# Reading the interface of a minibinder, side chain by side chain

A tryptophan, the largest of the amino acids, sits in a helix near the start of our target, a bacterial 4-carboxymuconolactone decarboxylase domain protein. The site around it takes in helices, loops and the chain's C-terminal end.

The target reads: MSRIGDFPDDDVAGWIQRSPDIGTAMANYTHAVYTKGRLPMRVRELARMVIALDNECVVCQNTRDGEGAAAGVDEELYVHAAEWRTWPGYSPAERVAAEFAHRFATEHTALRDDENFWARAGEHFDPELLTDLALSCAMWLGMGRMLRTLDIGQSCKITL

The starting minibinder, 64 residues with two helices, reads: GMSREEKLAKYRNMLAYNQAGRAETKAQIAAVPDGSPEAAILRFKKFMHKNYRVLAQQKIKKLQ

This is the structural model for those sequences.
């Protein structure tokens, strides 16, 4: 049972009804990240998965994109996300995005001041793409932390 | 734990459930005002059905 009441195990959207105005705004933010974001899908999905791991959010870690195969996203991308520093199957741009996501979630003020990081990020991402990445990470951090904290969709028994 | 056959049955049930759920939510979205709270809830549910359908497909493929 979640901390905000009973939902069916597969109803990870029930929280919207508990706060319709704020919940709808958050749902629309989520929708925009996935439909209006300009990040290459491999970059987006790796950054998302890194934050899902940092949030310890089971439903977040289980998320897949239905268009992933066409965009070069397969299970290899997800199963190595904890090793984003070292797994050779990530491109330099993908690794920079994973670094941003992890440090955004865990050490944001040190990241802010890391001139070496911002030089490397600028090699791969213009200001518009960096803005997309930052806004997407803010959404995943907040959403995944909320879902984990309130125990929404965190059961390993999601079947039927 | 679970045998290979039991895992396949679990993920095939998960696949069927989420395929039906995605189709149902898609139809429900068409019946509500665009931009409404109801549409936002249904889009989020449809997205989650899509996610778990894809995950189930990946797990089935790996077990076959």

Every structure and every change in binding here is computed, and none is measured. Each design is built on the current lead and compared with it, beginning with the starting sequence. Swaps are always in the binder.

## Along the binder's second helix

What happens to predicted affinity when G1M and R43Y enter the binder?

Prediction: affinity falls. In the lead, R43 on helix 2 hydrogen-bonds to the target's N28, while G1 at the chain's tip has no regular partner. The new design cannot be placed reliably on the target, so neither swap can be singled out.

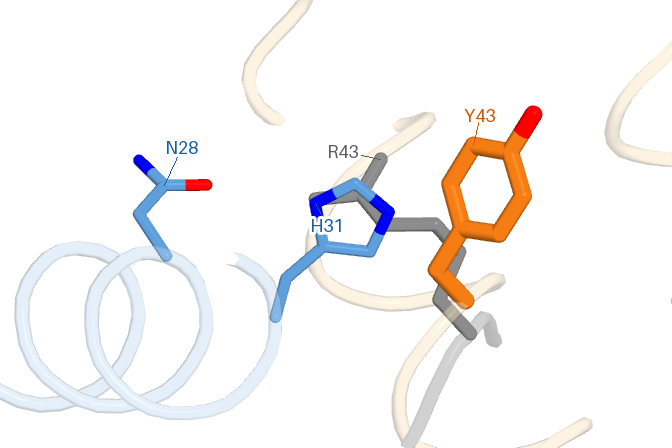
R43Y, with the old side chain in gray, the new one in orange, and target residues N28 and H31 in blue. Throughout, dashed lines are the polar contacts of just the one model drawn; the description keeps to bonds found in a majority of the models.

Briefly, what is the expected effect of K45N with L55Q?

Prediction: they should diminish binding. Beforehand, K45 rests against the target's A13, and L55 against its N62 and R64. Afterwards no dependable arrangement emerges. Both swaps trade hydrocarbon surface for a polar amide, which may weaken that packing.

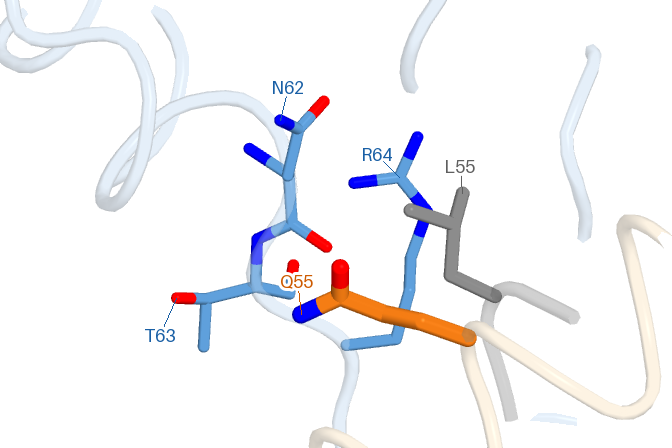
L55Q beside target residues N62, T63 and R64.

Can N51H with L55H be regarded as beneficial for engaging the target?

Prediction: no, the pair is detrimental. N51 and L55 lie a helical turn apart, against the target loop from N62 to R64. Two rigid rings may fit that loop poorly, though the new complex is too uncertain to show it.

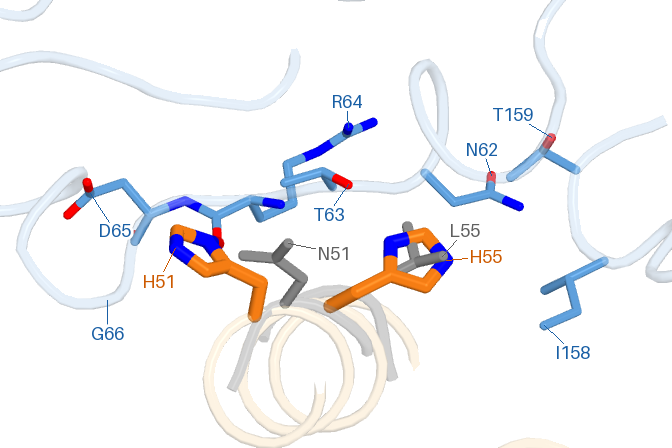
N51H and L55H with the target loop from N62 to G66.

Does V54I give the target a stronger predicted partner than the current lead?

Prediction: no, a weaker one. V54 meets the target's R64 and G66. Isoleucine adds only a methylene group, yet the binder no longer has a clear placement. The contacts do not explain why.

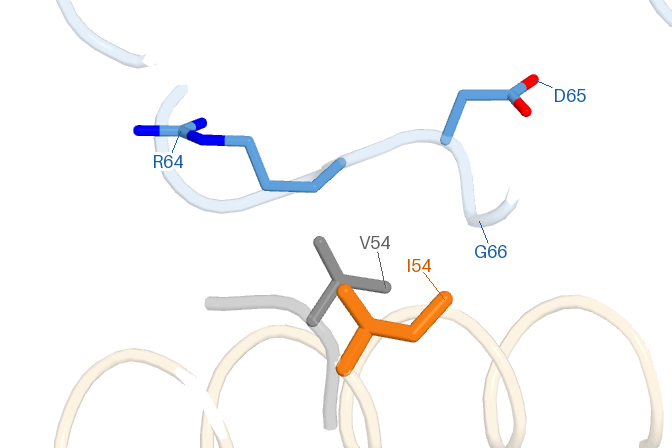
V54I near target residues R64, D65 and G66.

How does computed affinity respond to M14F with F44D?

Prediction: it falls. M14, on helix 1, has no consistent contact, but F44 nestles among the target's V12, A13, W15, I16 and T30. The new geometry is unresolved. Putting a short, charged side chain into that largely nonpolar patch is the likelier cause, although it is not tested alone.

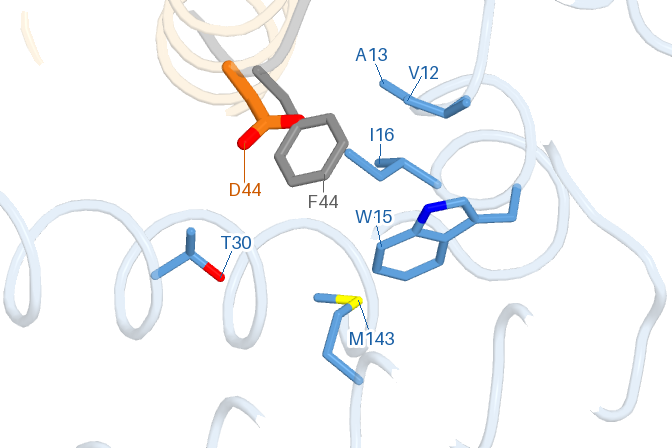
F44D among target residues V12, A13, W15, I16, T30 and M143.

What effect on binding should we expect from R43H with V54Y?

Prediction: essentially none. H43 gives up the hydrogen bond to the target's N28. Y54 leaves the target's R64, lies along G66, G68 and A69, and hydrogen-bonds to the backbone of A69 and V73. The binder's N51 also gains bonds to the target backbone at R64 and G66, and its K50 reaches target E67. Gains and losses may cancel, and the lead stays as it is.

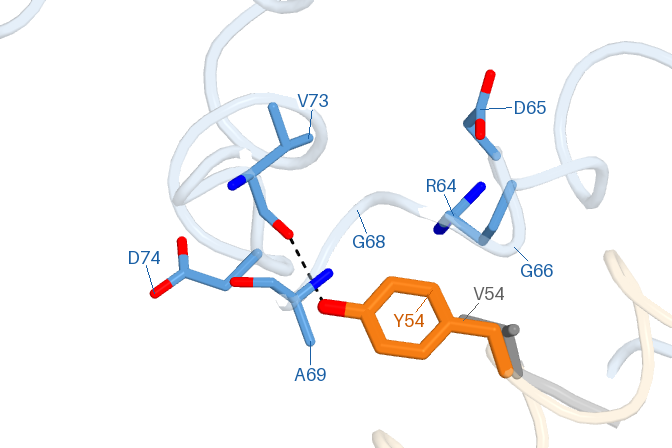
V54Y with target residues including G66, G68, A69 and V73.

Does A40G with I41V count as beneficial?

Prediction: no, it is detrimental. In the lead, A40 touches the target's T24 and I41 its I16. Both swaps remove carbon, and glycine also tends to loosen a helix. Either effect could matter, but there is no trustworthy model of the new interface to check.

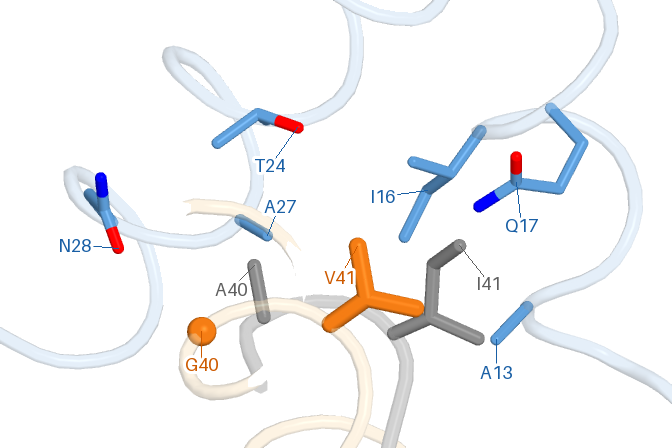
A40G and I41V near target residues I16, Q17, T24 and A27.

Would R43A with F44E make a stronger partner in the model?

Prediction: no, a weaker one. Alanine cannot supply arginine's hydrogen bond to the target's N28, and glutamate replaces the ring that lay by its W15 and I16. The binder's position becomes uncertain. As with aspartate, the cost of burying charge at position 44 is a plausible reason.

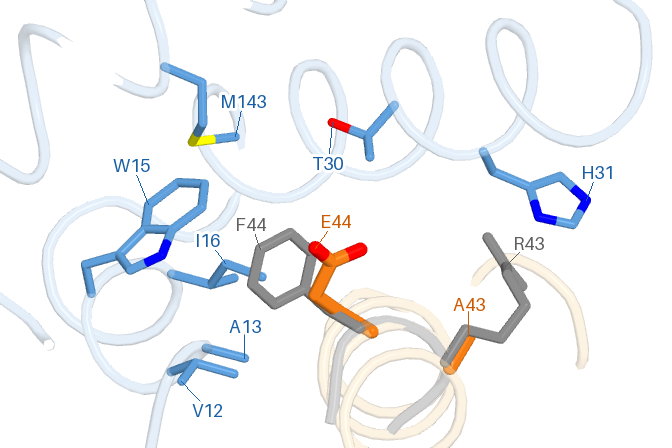
F44E and R43A with target residues including W15, I16, T30 and H31.

What happens to predicted affinity with K45N alone?

Prediction: it falls. Lysine's long stem lies against the target's A13, whereas asparagine is shorter and less comfortable in a helix. With no reliable complex, that explanation remains an inference, but this swap evidently does harm without help from L55Q.

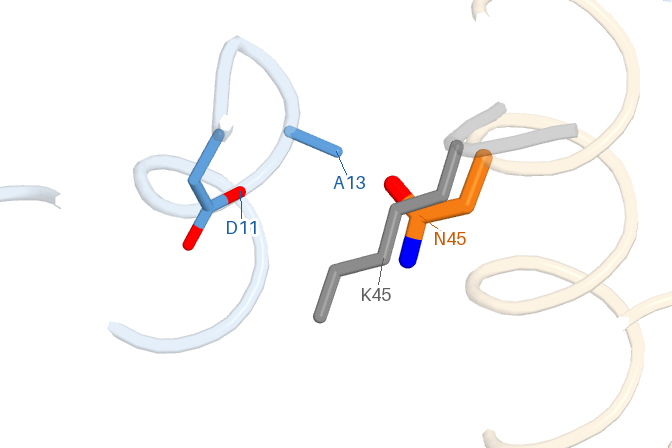
K45N beside target residues D11 and A13.

## The aromatic positions of both helices

What should Y11F do to binding?

Prediction: enhance it. Y11, on helix 1, has no lasting target contact, while F11 settles against the target's I158. Shedding the hydroxyl probably suits this nonpolar neighbor. Elsewhere, the binder's P37 meets target T24, and its I41 and K45 engage target Q17. Binder Y17 loses its hydrogen bond to target D10, and binder F44 and Q58 part from target V12 and E75, respectively. This design becomes the current lead.

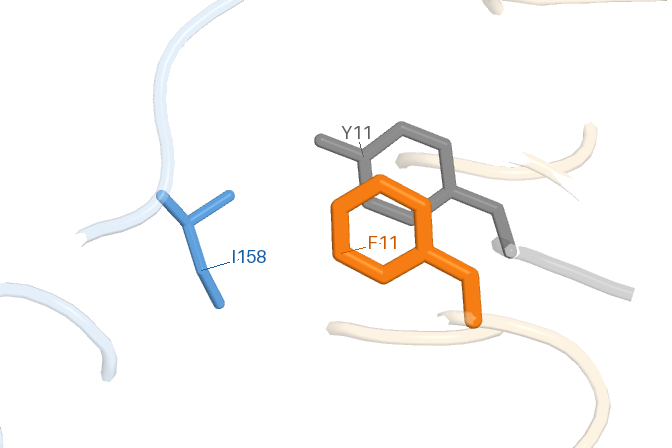
Y11F next to target residue I158.

Can F47Q with Y52Q be called beneficial for engagement?

Prediction: no, it is detrimental. F47 covers the target's T30 and Y34, while Y52 lies against its V12 and N62 and hydrogen-bonds to its V59 backbone. Q47 holds no stable contact, and Q52 only grazes the surface. Glutamine seems unable to replace the broad faces of these rings, though their separate contributions are unknown.

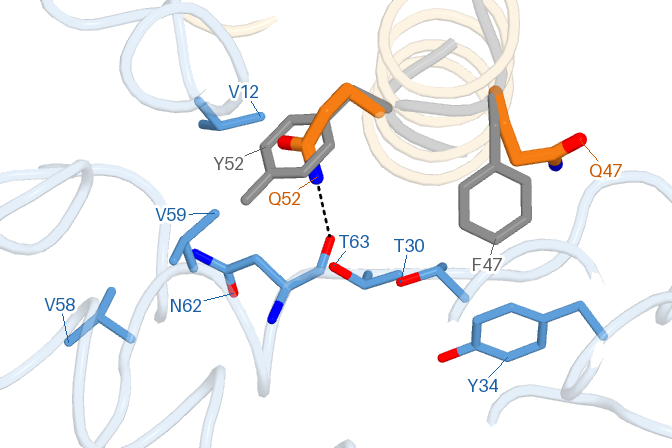
F47Q and Y52Q with target residues including V12, T30, Y34, V59 and N62.

Do F44Y and N51R offer the target a stronger modelled partner than the current lead?

Prediction: no, a weaker one. Y44 keeps most of phenylalanine's neighbors but loses the target's M143. R51 adds contact with target Y34, a hydrogen bond to T63 and a salt bridge with D65, yet approaches the target's positive R48. Binder M14 gains target I158, while the recently gained contacts with target Q17 and T24 disappear. A hydroxyl in nonpolar surroundings, charge repulsion or both may outweigh the new bonds.

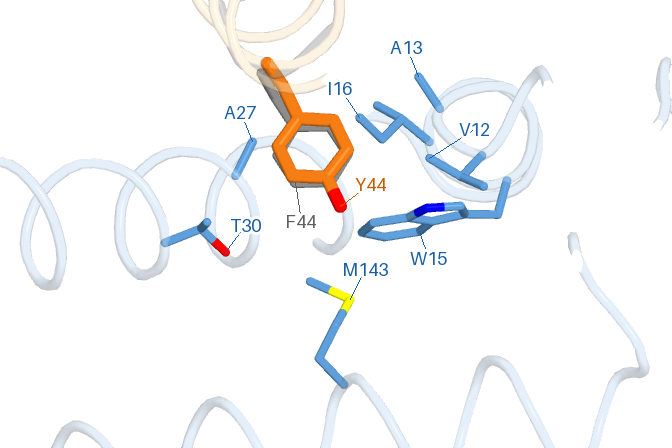
F44Y among target residues including W15, I16, A27, T30 and M143.

## The flanks of the interface and the target's C-terminal end

Where does computed affinity go with F11M and V54D?

Prediction: it rises. Flexible M11 keeps the target's I158 and also reaches L160. D54 hydrogen-bonds to the backbone of target G66, despite lying near the similarly charged D65. The binder's K50 switches its salt bridge from target E67 to D65, perhaps easing that repulsion. Binder Q58 regains target E75, while N51 loses target R64. The credit cannot be divided, and both swaps pass into the current lead.

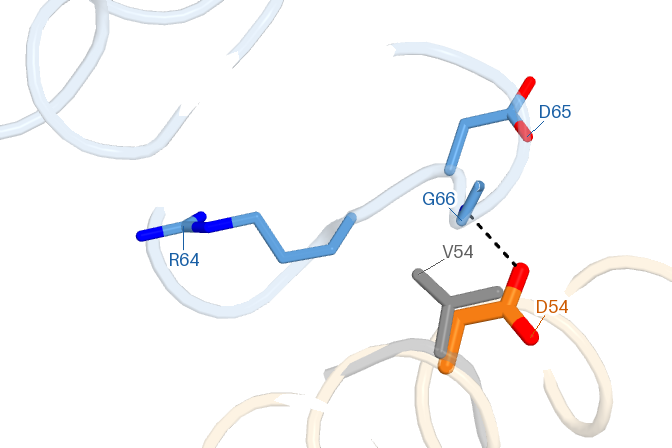
V54D beside target residues R64, D65 and G66.

What is the expected effect of A30K with K59M?

Prediction: no appreciable effect on binding. Position 30, on helix 1, makes no sustained contact in either form. K59, on helix 2, touches the target's L160 and pairs with its E75, but sits near its positive R64. M59 drops both attraction and repulsion and rests on target I158 and L160. The trade appears even, and neither swap is kept.

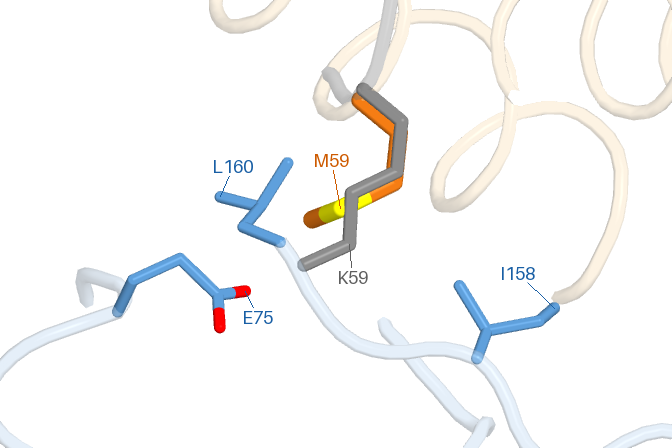
K59M with target residues E75, I158 and L160.

Should we regard K10Y with I41M as beneficial?

Prediction: yes, it is beneficial. K10 merely brushes the target's K157, whereas Y10 lies against K157 and L160. M41 retains isoleucine's contacts with target I16, Q17 and G23 and extends to T24. The binder's M2, K45 and H49 gain target L160, A13 and V12, respectively. Its P37 slips from target T24, and hydrogen bonds from its R43 and K45 to target H31 and Q17 are lost. Broader packing may outweigh those losses, and the pair joins the current lead.

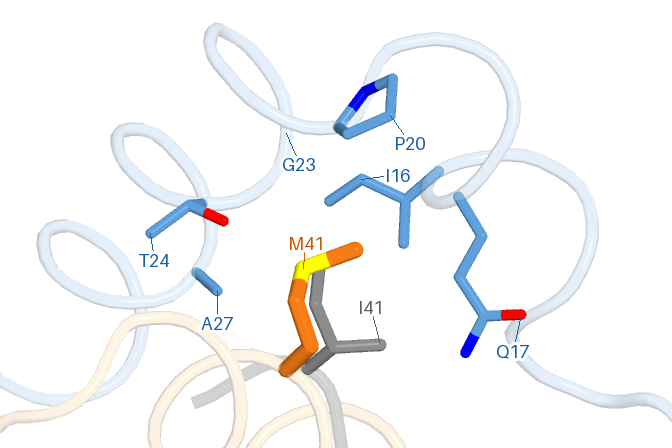
I41M among target residues including I16, Q17, G23 and T24.

Do P37G and Q58H yield a stronger predicted partner than the current lead?

Prediction: no, a weaker one. Position 37 only skims the target's T24, before and after. H58 keeps glutamine's contacts with target R64 and E75 and adds a hydrogen bond to E75, so the contacts do not account for the result. Glycine might loosen the beginning of helix 2, but that is conjecture.

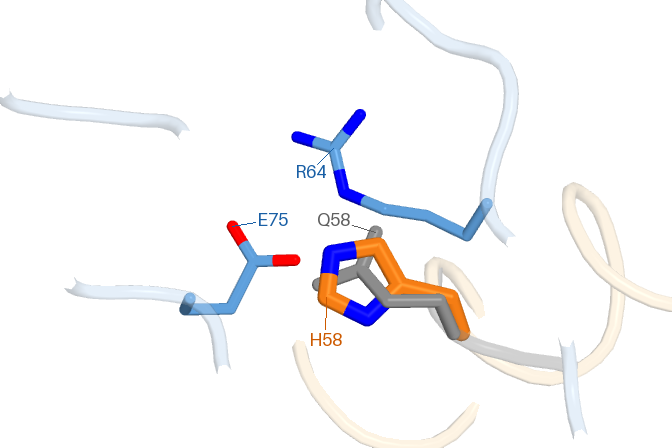
Q58H beside target residues R64 and E75.

## The whole interface

The best design of the series carries K10Y, Y11M, I41M and V54D. It is predicted to bind far better than the start, and its interface is modelled with confidence.

Its sequence reads: GMSREEKLAYMRNMLAYNQAGRAETKAQIAAVPDGSPEAAMLRFKKFMHKNYRDLAQQKIKKLQ

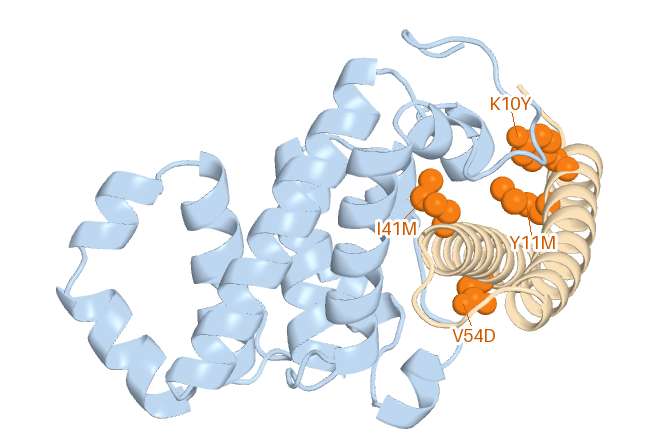
The final complex, with the target in pale blue, the binder in pale orange, and side chains that differ from the start as orange spheres.

So what does this target want? The predictions favor an aromatic center on helix 2: F44 against the target's W15, I16, A27, T30 and M143, F47 against its T30 and Y34, and Y52 against its V12 and V59. Around these, they favor keeping K45, N51 and L55, with methionine at 41 spanning target I16 to T24. On helix 1, they favor a nonpolar side chain at 11 and tyrosine at 10, together covering the target's K157, I158 and L160. At 54, aspartate and tyrosine both bond to target backbone, and aspartate belongs to the best design.

The predictions argue against K45N and V54I individually. With less certainty, because the swaps come in pairs, they disfavor acid or hydroxyl groups at 44, glutamine at 47 and 52, bulkier residues at 51, polar replacements at 55, and glycine within helix 2. Above all, they favor preserving and extending nonpolar packing, since an added hydrogen bond or salt bridge does not by itself ensure better predicted binding.